The surface that the binder covered on dTDP-4-dehydrorhamnose 3,5-epimerase consisted mostly of loops, where aromatic and other nonpolar side chains lay beside lysine and glutamine. An 87-residue minibinder met it mainly through its first and third helices. All complexes described here were modeled, so structures and binding outcomes alike are predictions, not measurements.

Target sequence: MTQKFEFRELEMKGAYEIIPFYATDIRGGFIKDYNIDVFNQNGIDHELKEAFYTISKKGVIRAMHFQFMKQQAKLIRCISGHVYDVIIDLRPDSPTFGKWQGFDLTGENLKTLYIPQFFGHGYLVLEDSVVSYKCSEVFYGGGDAGIIYNDPDMAIEWPFEKIGGIENLIISEKDKNLMSLKEYLEKV

Starting binder: QPKRELSLLEHARFSDEALARLDALEKAGDPNAEEPAQRVVDEMRGLYPLTDETQAEIDALLAFELEKFKQRRARRRARNEGDDDDQ

Folding the sequences together gives this model.
Amino acid sequence: MTQKFEFRELEMKGAYEIIPFYATDIRGGFIKDYNIDVFNQNGIDHELKEAFYTISKKGVIRAMHFQFMKQQAKLIRCISGHVYDVIIDLRPDSPTFGKWQGFDLTGENLKTLYIPQFFGHGYLVLEDSVVSYKCSEVFYGGGDAGIIYNDPDMAIEWPFEKIGGIENLIISEKDKNLMSLKEYLEKV
Amino acid sequence: QPKRELSLLEHARFSDEALARLDALEKAGDPNAEEPAQRVVDEMRGLYPLTDETQAEIDALLAFELEKFKQRRARRRARNEGDDDDQ
């Protein structure tokens, strides 16, 4: 049996939606969500330097993050639960600069995102979730940055009704105080 | 010369250049590459007249990268030396 991945390049060039290899037998299932040769053959040069997981309650938002020194590309999958994951193209010279797209990532649908450098990334947790990150660069605090999740120029449509309304939002102090998209454009 | 801050893209470009120069030294395979690596860091630290805060940011990045470079080379040396005593 060929270990088949499915790759679909997004309109924001260089970002991909991916279905990993998944096989089942009487013991359960096997998921392979990364293989360097398969990714390279599909035009993705993603060398893993750091991997980690988040564990989040329903109502948590973690958004919108990027790292501008030691820039990260990211491979993102929801291992358990359900998140609404959003990416935004923050590459200043991109023809799709400022375009965003949201995705329902669940443990069951196996949907995986490849997110290039200089994309903003975040998600709203719709059910208690474990989210896997495989990054092309290690965390570097000096390059850690972001755009406020509710920036009016990004105009991301977060499904707050799915957590019972925005009053149920759980957000860190850091993420409350991120810069605007206009401030980002002044800094680049 | 007036001291300046770097834009986000200038920080990104600086970070890319530092990584590229150190990666090139690593790939060249010179067993004595730590001295050239220190020279890369010294050159890059002085490229612009920067504000004290921006200079500190650049110095921290360069120190982080140089330390990682040294650690990779130390692991390589240990592998090459540590297992030949029983052979």

On helix 1, the binder's L8 and L9 lay against a nonpolar patch that included the target's F68, F118 and V188. On helix 3, the binder's L61, F64 and E65 gathered around the target's K70. Each trial made one or more swaps in the parent, meaning the best binder up to that point.

Trial 1 swapped H to F at position 11, in helix 1, and predicted affinity increased. Both rings rested on the target's F68 and M69, but the less polar phenylalanine probably suited those oily neighbors better. The binder's A12 also gained contact with the target's Q71, and its L61 with the target's M69. This variant became the parent.

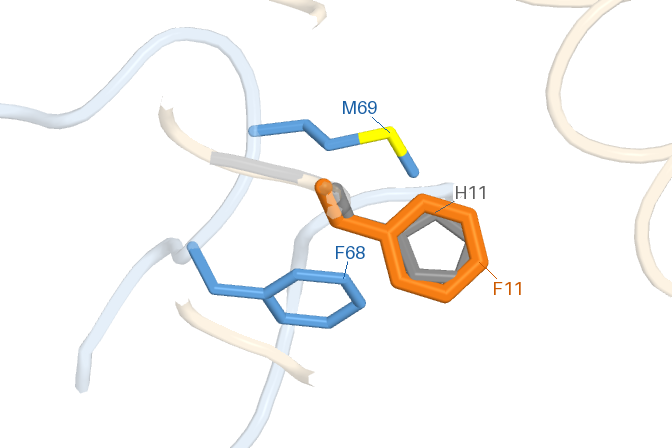
H to F at position 11 beside the target's F68 and M69, with the old side chain gray, the new one orange and target residues blue. Here and below, any dashes link polar atoms that lie close in one sampled model; a bond that most other predictions lack is treated as absent in the text.

Trial 2, S to V at position 15, ranked far worse. The serine, in helix 1, had touched the target's M69 and hydrogen-bonded to the backbone of its K70, whereas the variant could not be placed reliably. Valine has no hydroxyl and adds a branch, so it may have both lost the bond and crowded the loop.

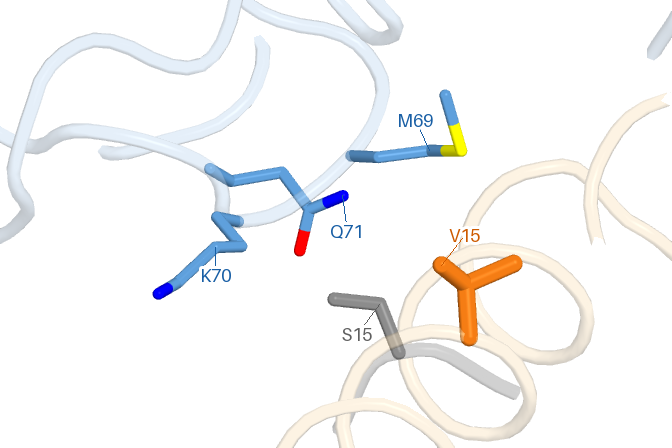
S to V at position 15, with the target's M69, K70 and Q71.

In trial 3, E to M at position 57 was computed to be favorable. The glutamate, in helix 3, had only grazed the target's M69 and Y140. Methionine reached the target's F68, whose backbone also gained a hydrogen bond to that of the binder's A12. A flexible, nonpolar chain plausibly made a better partner for the ring, and M57 was carried forward with F11.

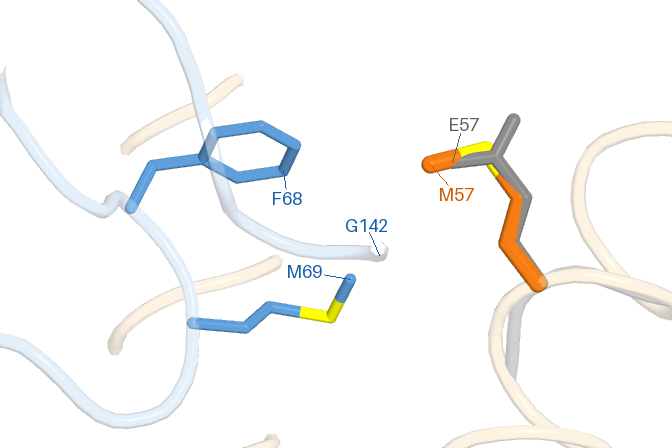
E to M at position 57, with the target's F68, M69 and G142.

Trial 4 changed K to Q at binder position 68 and left predicted affinity about the same. In this parent, neither side chain held a lasting contact with the target, which may be why removing the charge mattered little. The lysine stayed.

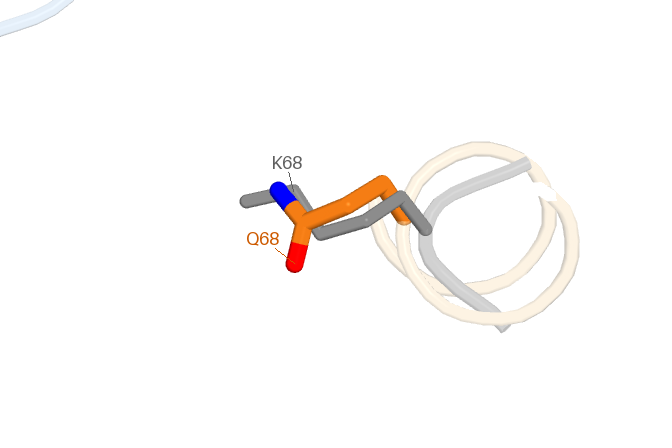
K to Q at binder position 68, with no target residue near enough to draw.

With D to K at position 16 in trial 5, predicted affinity decreased sharply. The aspartate had hydrogen-bonded to the target's Q71. Lysine merely leaned on that residue and bonded to the target's Q117 instead. The new bond apparently could not make up for the loss of a short hydrogen-bond acceptor facing Q71.

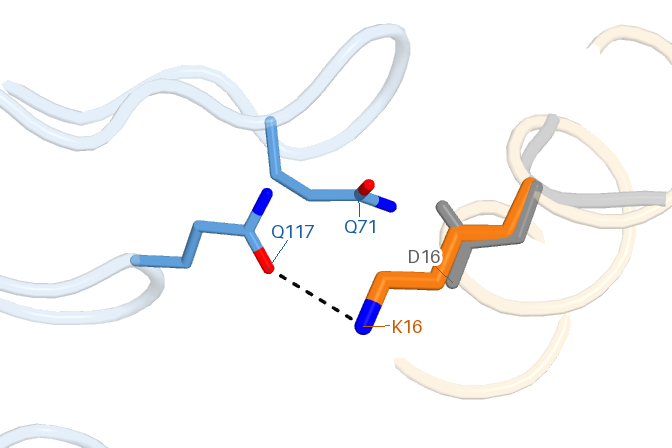
D to K at position 16, with the target's Q71 and Q117.

Trial 6 combined L to P at position 8, L to M at 19, M to W at 57 and L to P at 61, and ranked far worse. No dependable binding arrangement emerged. The binder's L8 had nestled among the target's F66, F68, Y184, K187 and V188, and its L61 against the target's M69, K70 and Y140. Proline offers less nonpolar surface and can distort helices, though no one swap could be blamed.

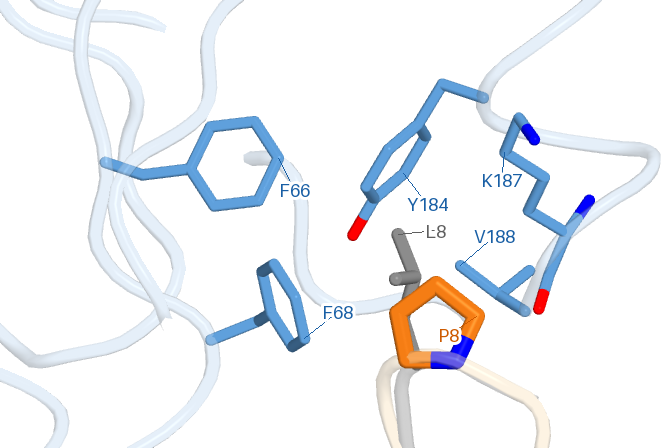
L to P at position 8, laid onto the parent's pose, with the target's F66, F68, Y184, K187 and V188.

Trial 7 made the swaps S to Y at position 7, F to I at 11, M to E at 57 and L to Q at 61, which were computed to be highly unfavorable. The binder's placement became uncertain. The set undid the helpful methionine, removed the ring beside the target's F68 and M69, and made a packed leucine polar, any of which could have contributed.

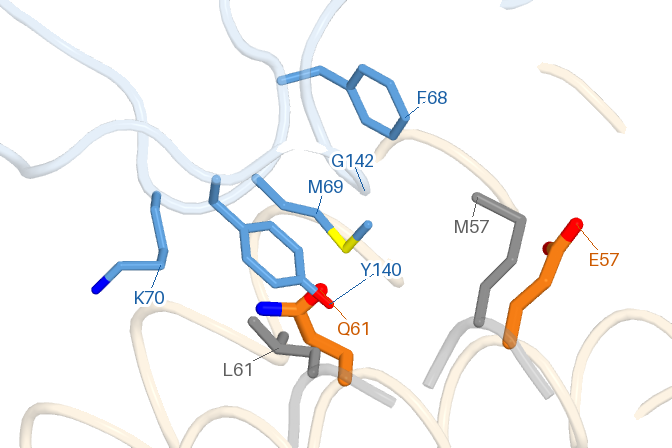
L to Q at position 61 and M to E at 57, overlaid on the parent's pose near the target's F68, M69, K70 and Y140.

In trial 8, S to D at position 7, A to V at 12, A to S at 60 and L to Y at 61 greatly decreased predicted affinity. The model gave no trustworthy complex. The binder's A12 had sat close against the target's Q71 and F118, so extra bulk there, or at position 61, may not have fitted.

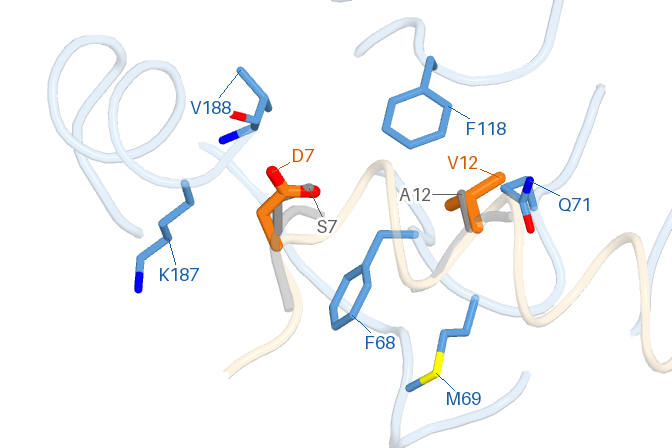
A to V at position 12 and S to D at 7, laid onto the parent's pose near the target's F68, Q71, F118 and V188.

Trial 9, S to T at position 7, ranked about level with the parent and was not kept. From the loop before helix 1, both residues touched the target's V188, and the added methyl group seemed to offer nothing more.

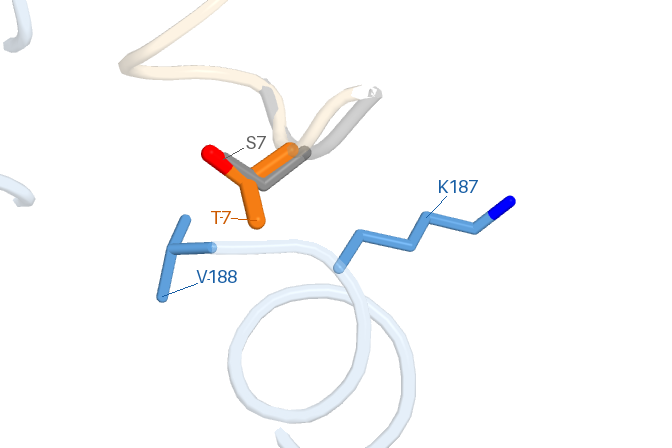
S to T at position 7, with the target's K187 and V188.

Trial 10 brought together L to N at position 8, F to R at 11, L to V at 61 and E to W at 65, and ranked much worse. It had no well-defined position on the target. Likely contributors were the polar groups facing the target's F68, the shorter side chain at 61, and the loss of the salt bridge from the binder's E65 to the target's K70.

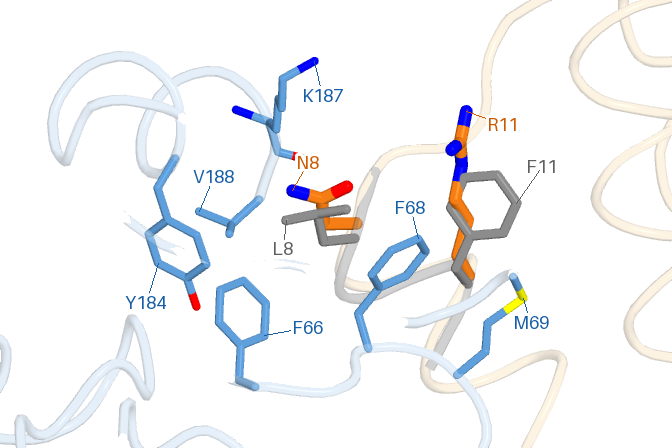
L to N at position 8 and F to R at 11, overlaid on the parent's pose near the target's F66, F68, M69 and Y184.

For trial 11, L to P at position 8, L to F at 9, L to H at 61 and E to F at 65 were computed to be strongly unfavorable. Leucine packing on both helices was altered and the salt bridge removed. With the resulting complex in doubt, new contacts could not be read, and the effects could not be separated.

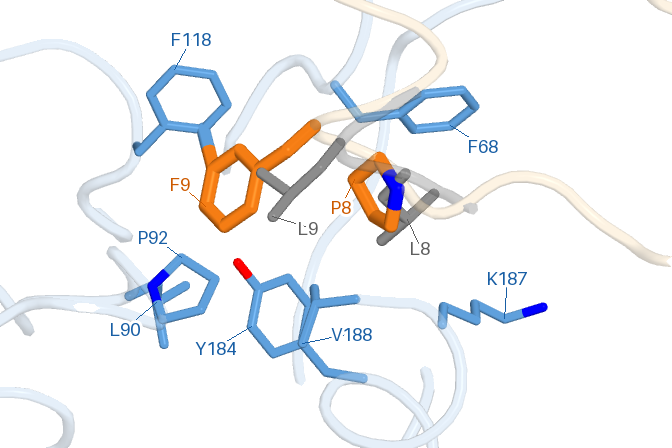
L to P at position 8 and L to F at 9, with the target's F68, P92, F118, Y184 and V188.

Trial 12 swapped F to W at position 11, S to W at 15, D to T at 16 and F to W at 64, and predicted affinity decreased steeply. No convincing fit was found. The binder's F64 had lain against the target's K70, V138 and Y140, while its S15 and D16 had supplied hydrogen bonds. Three tryptophans may have been too bulky for this interface.

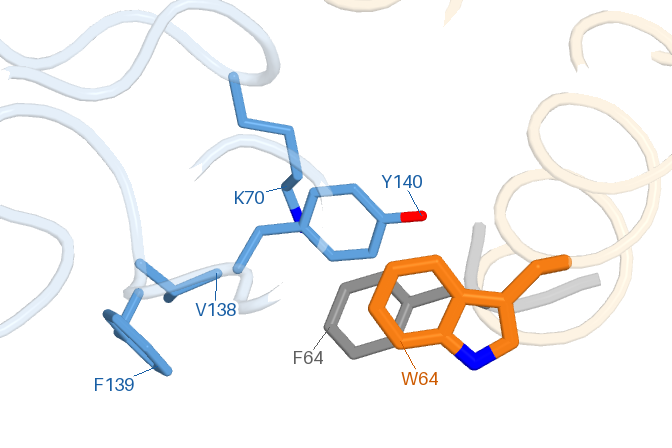
F to W at position 64, with the target's K70, V138, F139 and Y140.

In trial 13, A to E at position 60 was computed to be roughly neutral. Like alanine, glutamate only brushed the target's Y140 from helix 3, apparently adding no useful interaction. The parent was retained.

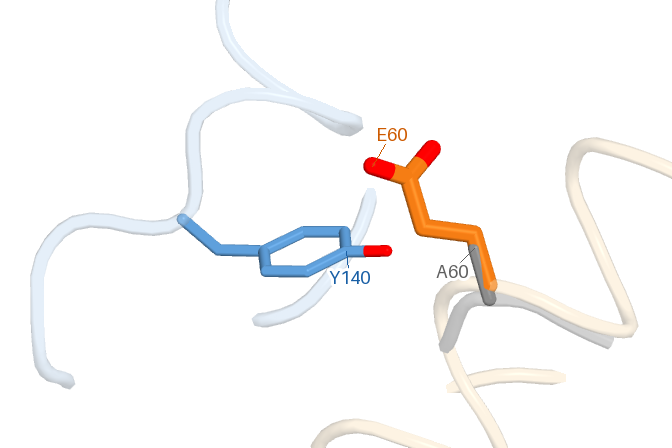
A to E at position 60, with the target's Y140.

Trial 14, A to N at position 12, ranked far worse. Asparagine kept the backbone hydrogen bond to the target's F68 and the contacts with its Q71 and F118, but the binder's D16 lost its bond to Q71. The larger side chain seemed to disturb a neighbor, costing the same bond that was lost in trial 5.

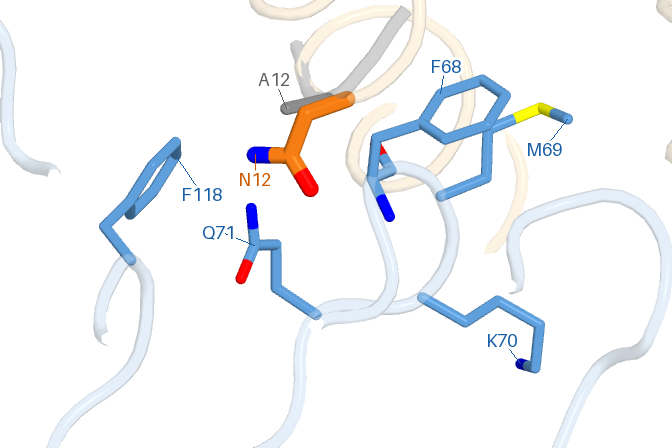
A to N at position 12, with the target's F68, Q71 and F118.

Swapping E to K at position 65 in trial 15 was computed to be very unfavorable. The glutamate had lain along the target's K70 and paired with its charge, and the variant found no reliable placement. Replacing that attraction with repulsion between two lysines was the likely cause.

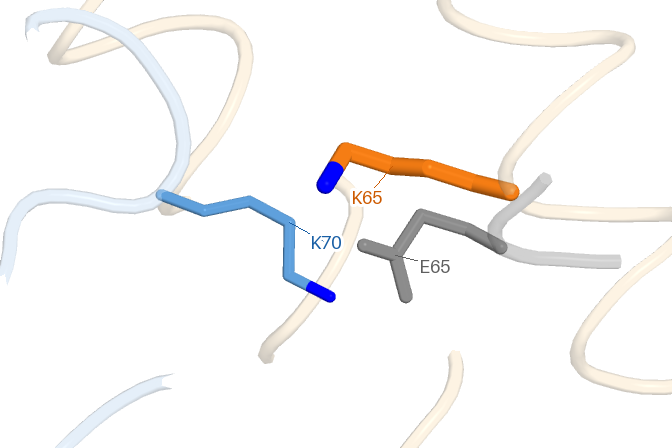
E to K at position 65, with the target's K70.

Trial 16 joined A to I at position 12, D to E at 16, E to R at 17 and L to F at 61, and ranked far worse. How it would sit on the target was unclear. The binder's E17 had made no lasting contact, but the other swaps all enlarged interface residues, which suggested crowding.

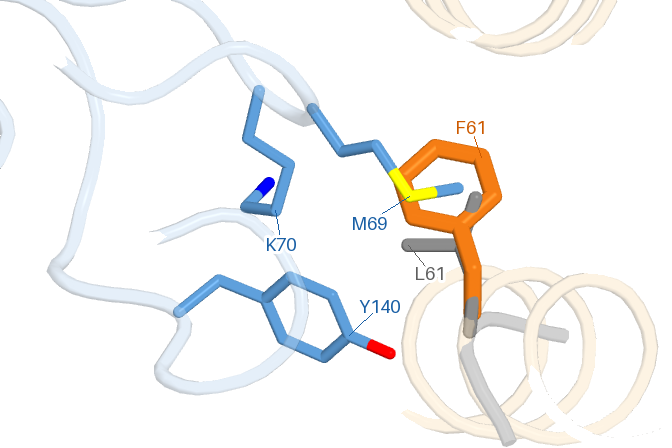
L to F at position 61, with the target's M69, K70 and Y140.

After L to S at position 9 in trial 17, predicted affinity decreased greatly. Leucine had pressed against the target's P92 and F118, which serine scarcely reached, and the binder's A12 lost its backbone bond to the target's F68. A small polar residue probably left this nonpolar patch poorly covered.

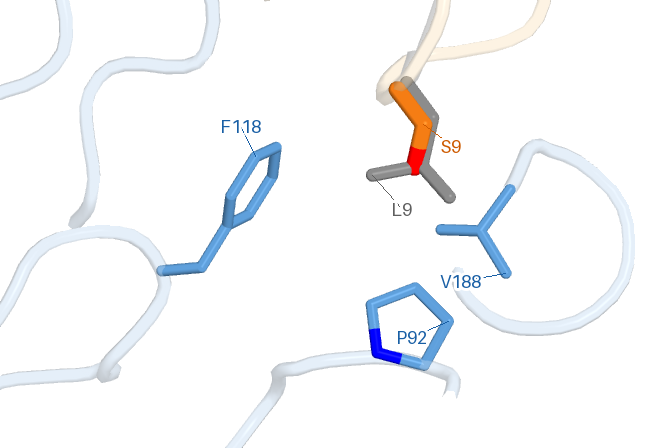
L to S at position 9, with the target's P92, F118 and V188.

Trial 18 combined F to H at position 11, L to S at 19, A to D at 60 and K to Q at 68, and ranked better, becoming the parent. Where the old residues had hardly met the target, the binder's S19 and D60 hydrogen-bonded to the target's K70 and Y140, respectively. The binder's H11 still rested on the target's F68 and M69, its Q68 skimmed the target's V138, and its L8 lost touch with the target's F66. Histidine had earlier ranked below phenylalanine, and the glutamine alone had been neutral, so the new hydrogen bonds were a plausible source of the gain, though neither was tested alone.

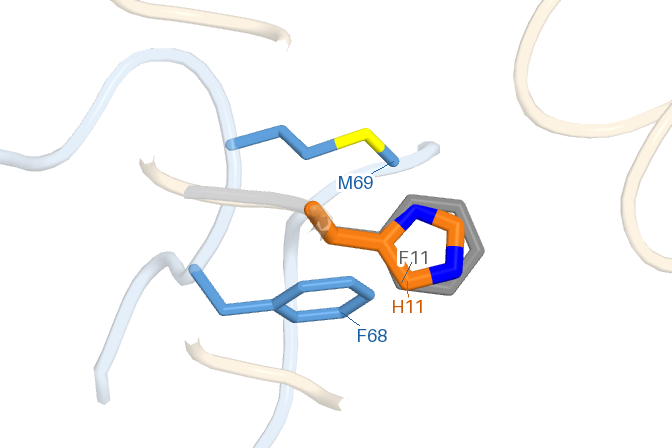
F to H at position 11, with the target's F68 and M69.

That variant was the best overall and ranked far better than the start, from which it differed by S19, M57, D60 and Q68. Its interface was predicted with confidence.

Final binder: QPKRELSLLEHARFSDEASARLDALEKAGDPNAEEPAQRVVDEMRGLYPLTDETQAMIDDLLAFELEQFKQRRARRRARNEGDDDDQ

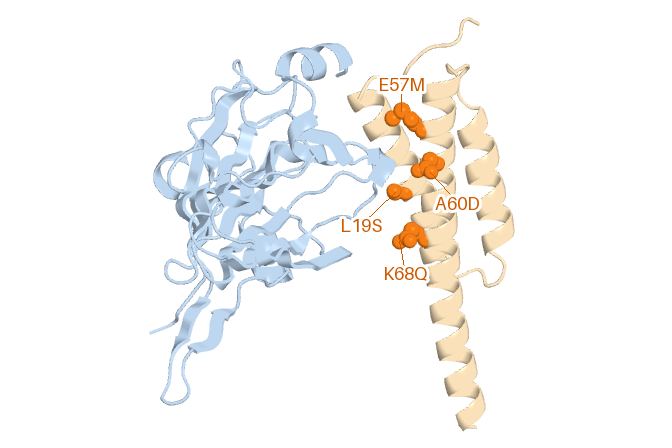
The final complex, with the target pale blue, the binder pale orange and side chains that differ from the start as orange spheres.

Against this target, the predictions favored nonpolar packing edged by well-placed polar groups. The binder's L8 and L9 covered the patch around the target's F68, F118 and V188, its M57 met the target's F68, and its L61 and F64 lay against the target's K70 and Y140. Position 11 suited a ring, with phenylalanine ahead of histidine in the only direct comparison. The preferred designs also kept a small alanine at 12, hydrogen-bonding serine and aspartate at 15 and 16, and glutamate at 65 opposite the target's K70. Short polar side chains at 19 and 60 were favored as part of a set, while positions 7 and 68 tolerated mild swaps. The predictions argued against enlarging residues 12 or 15, making residue 9 small and polar, or reversing the charge at 16 or 65. Every variant that replaced the binder's L8 or L61 also ranked far worse, although always alongside other swaps.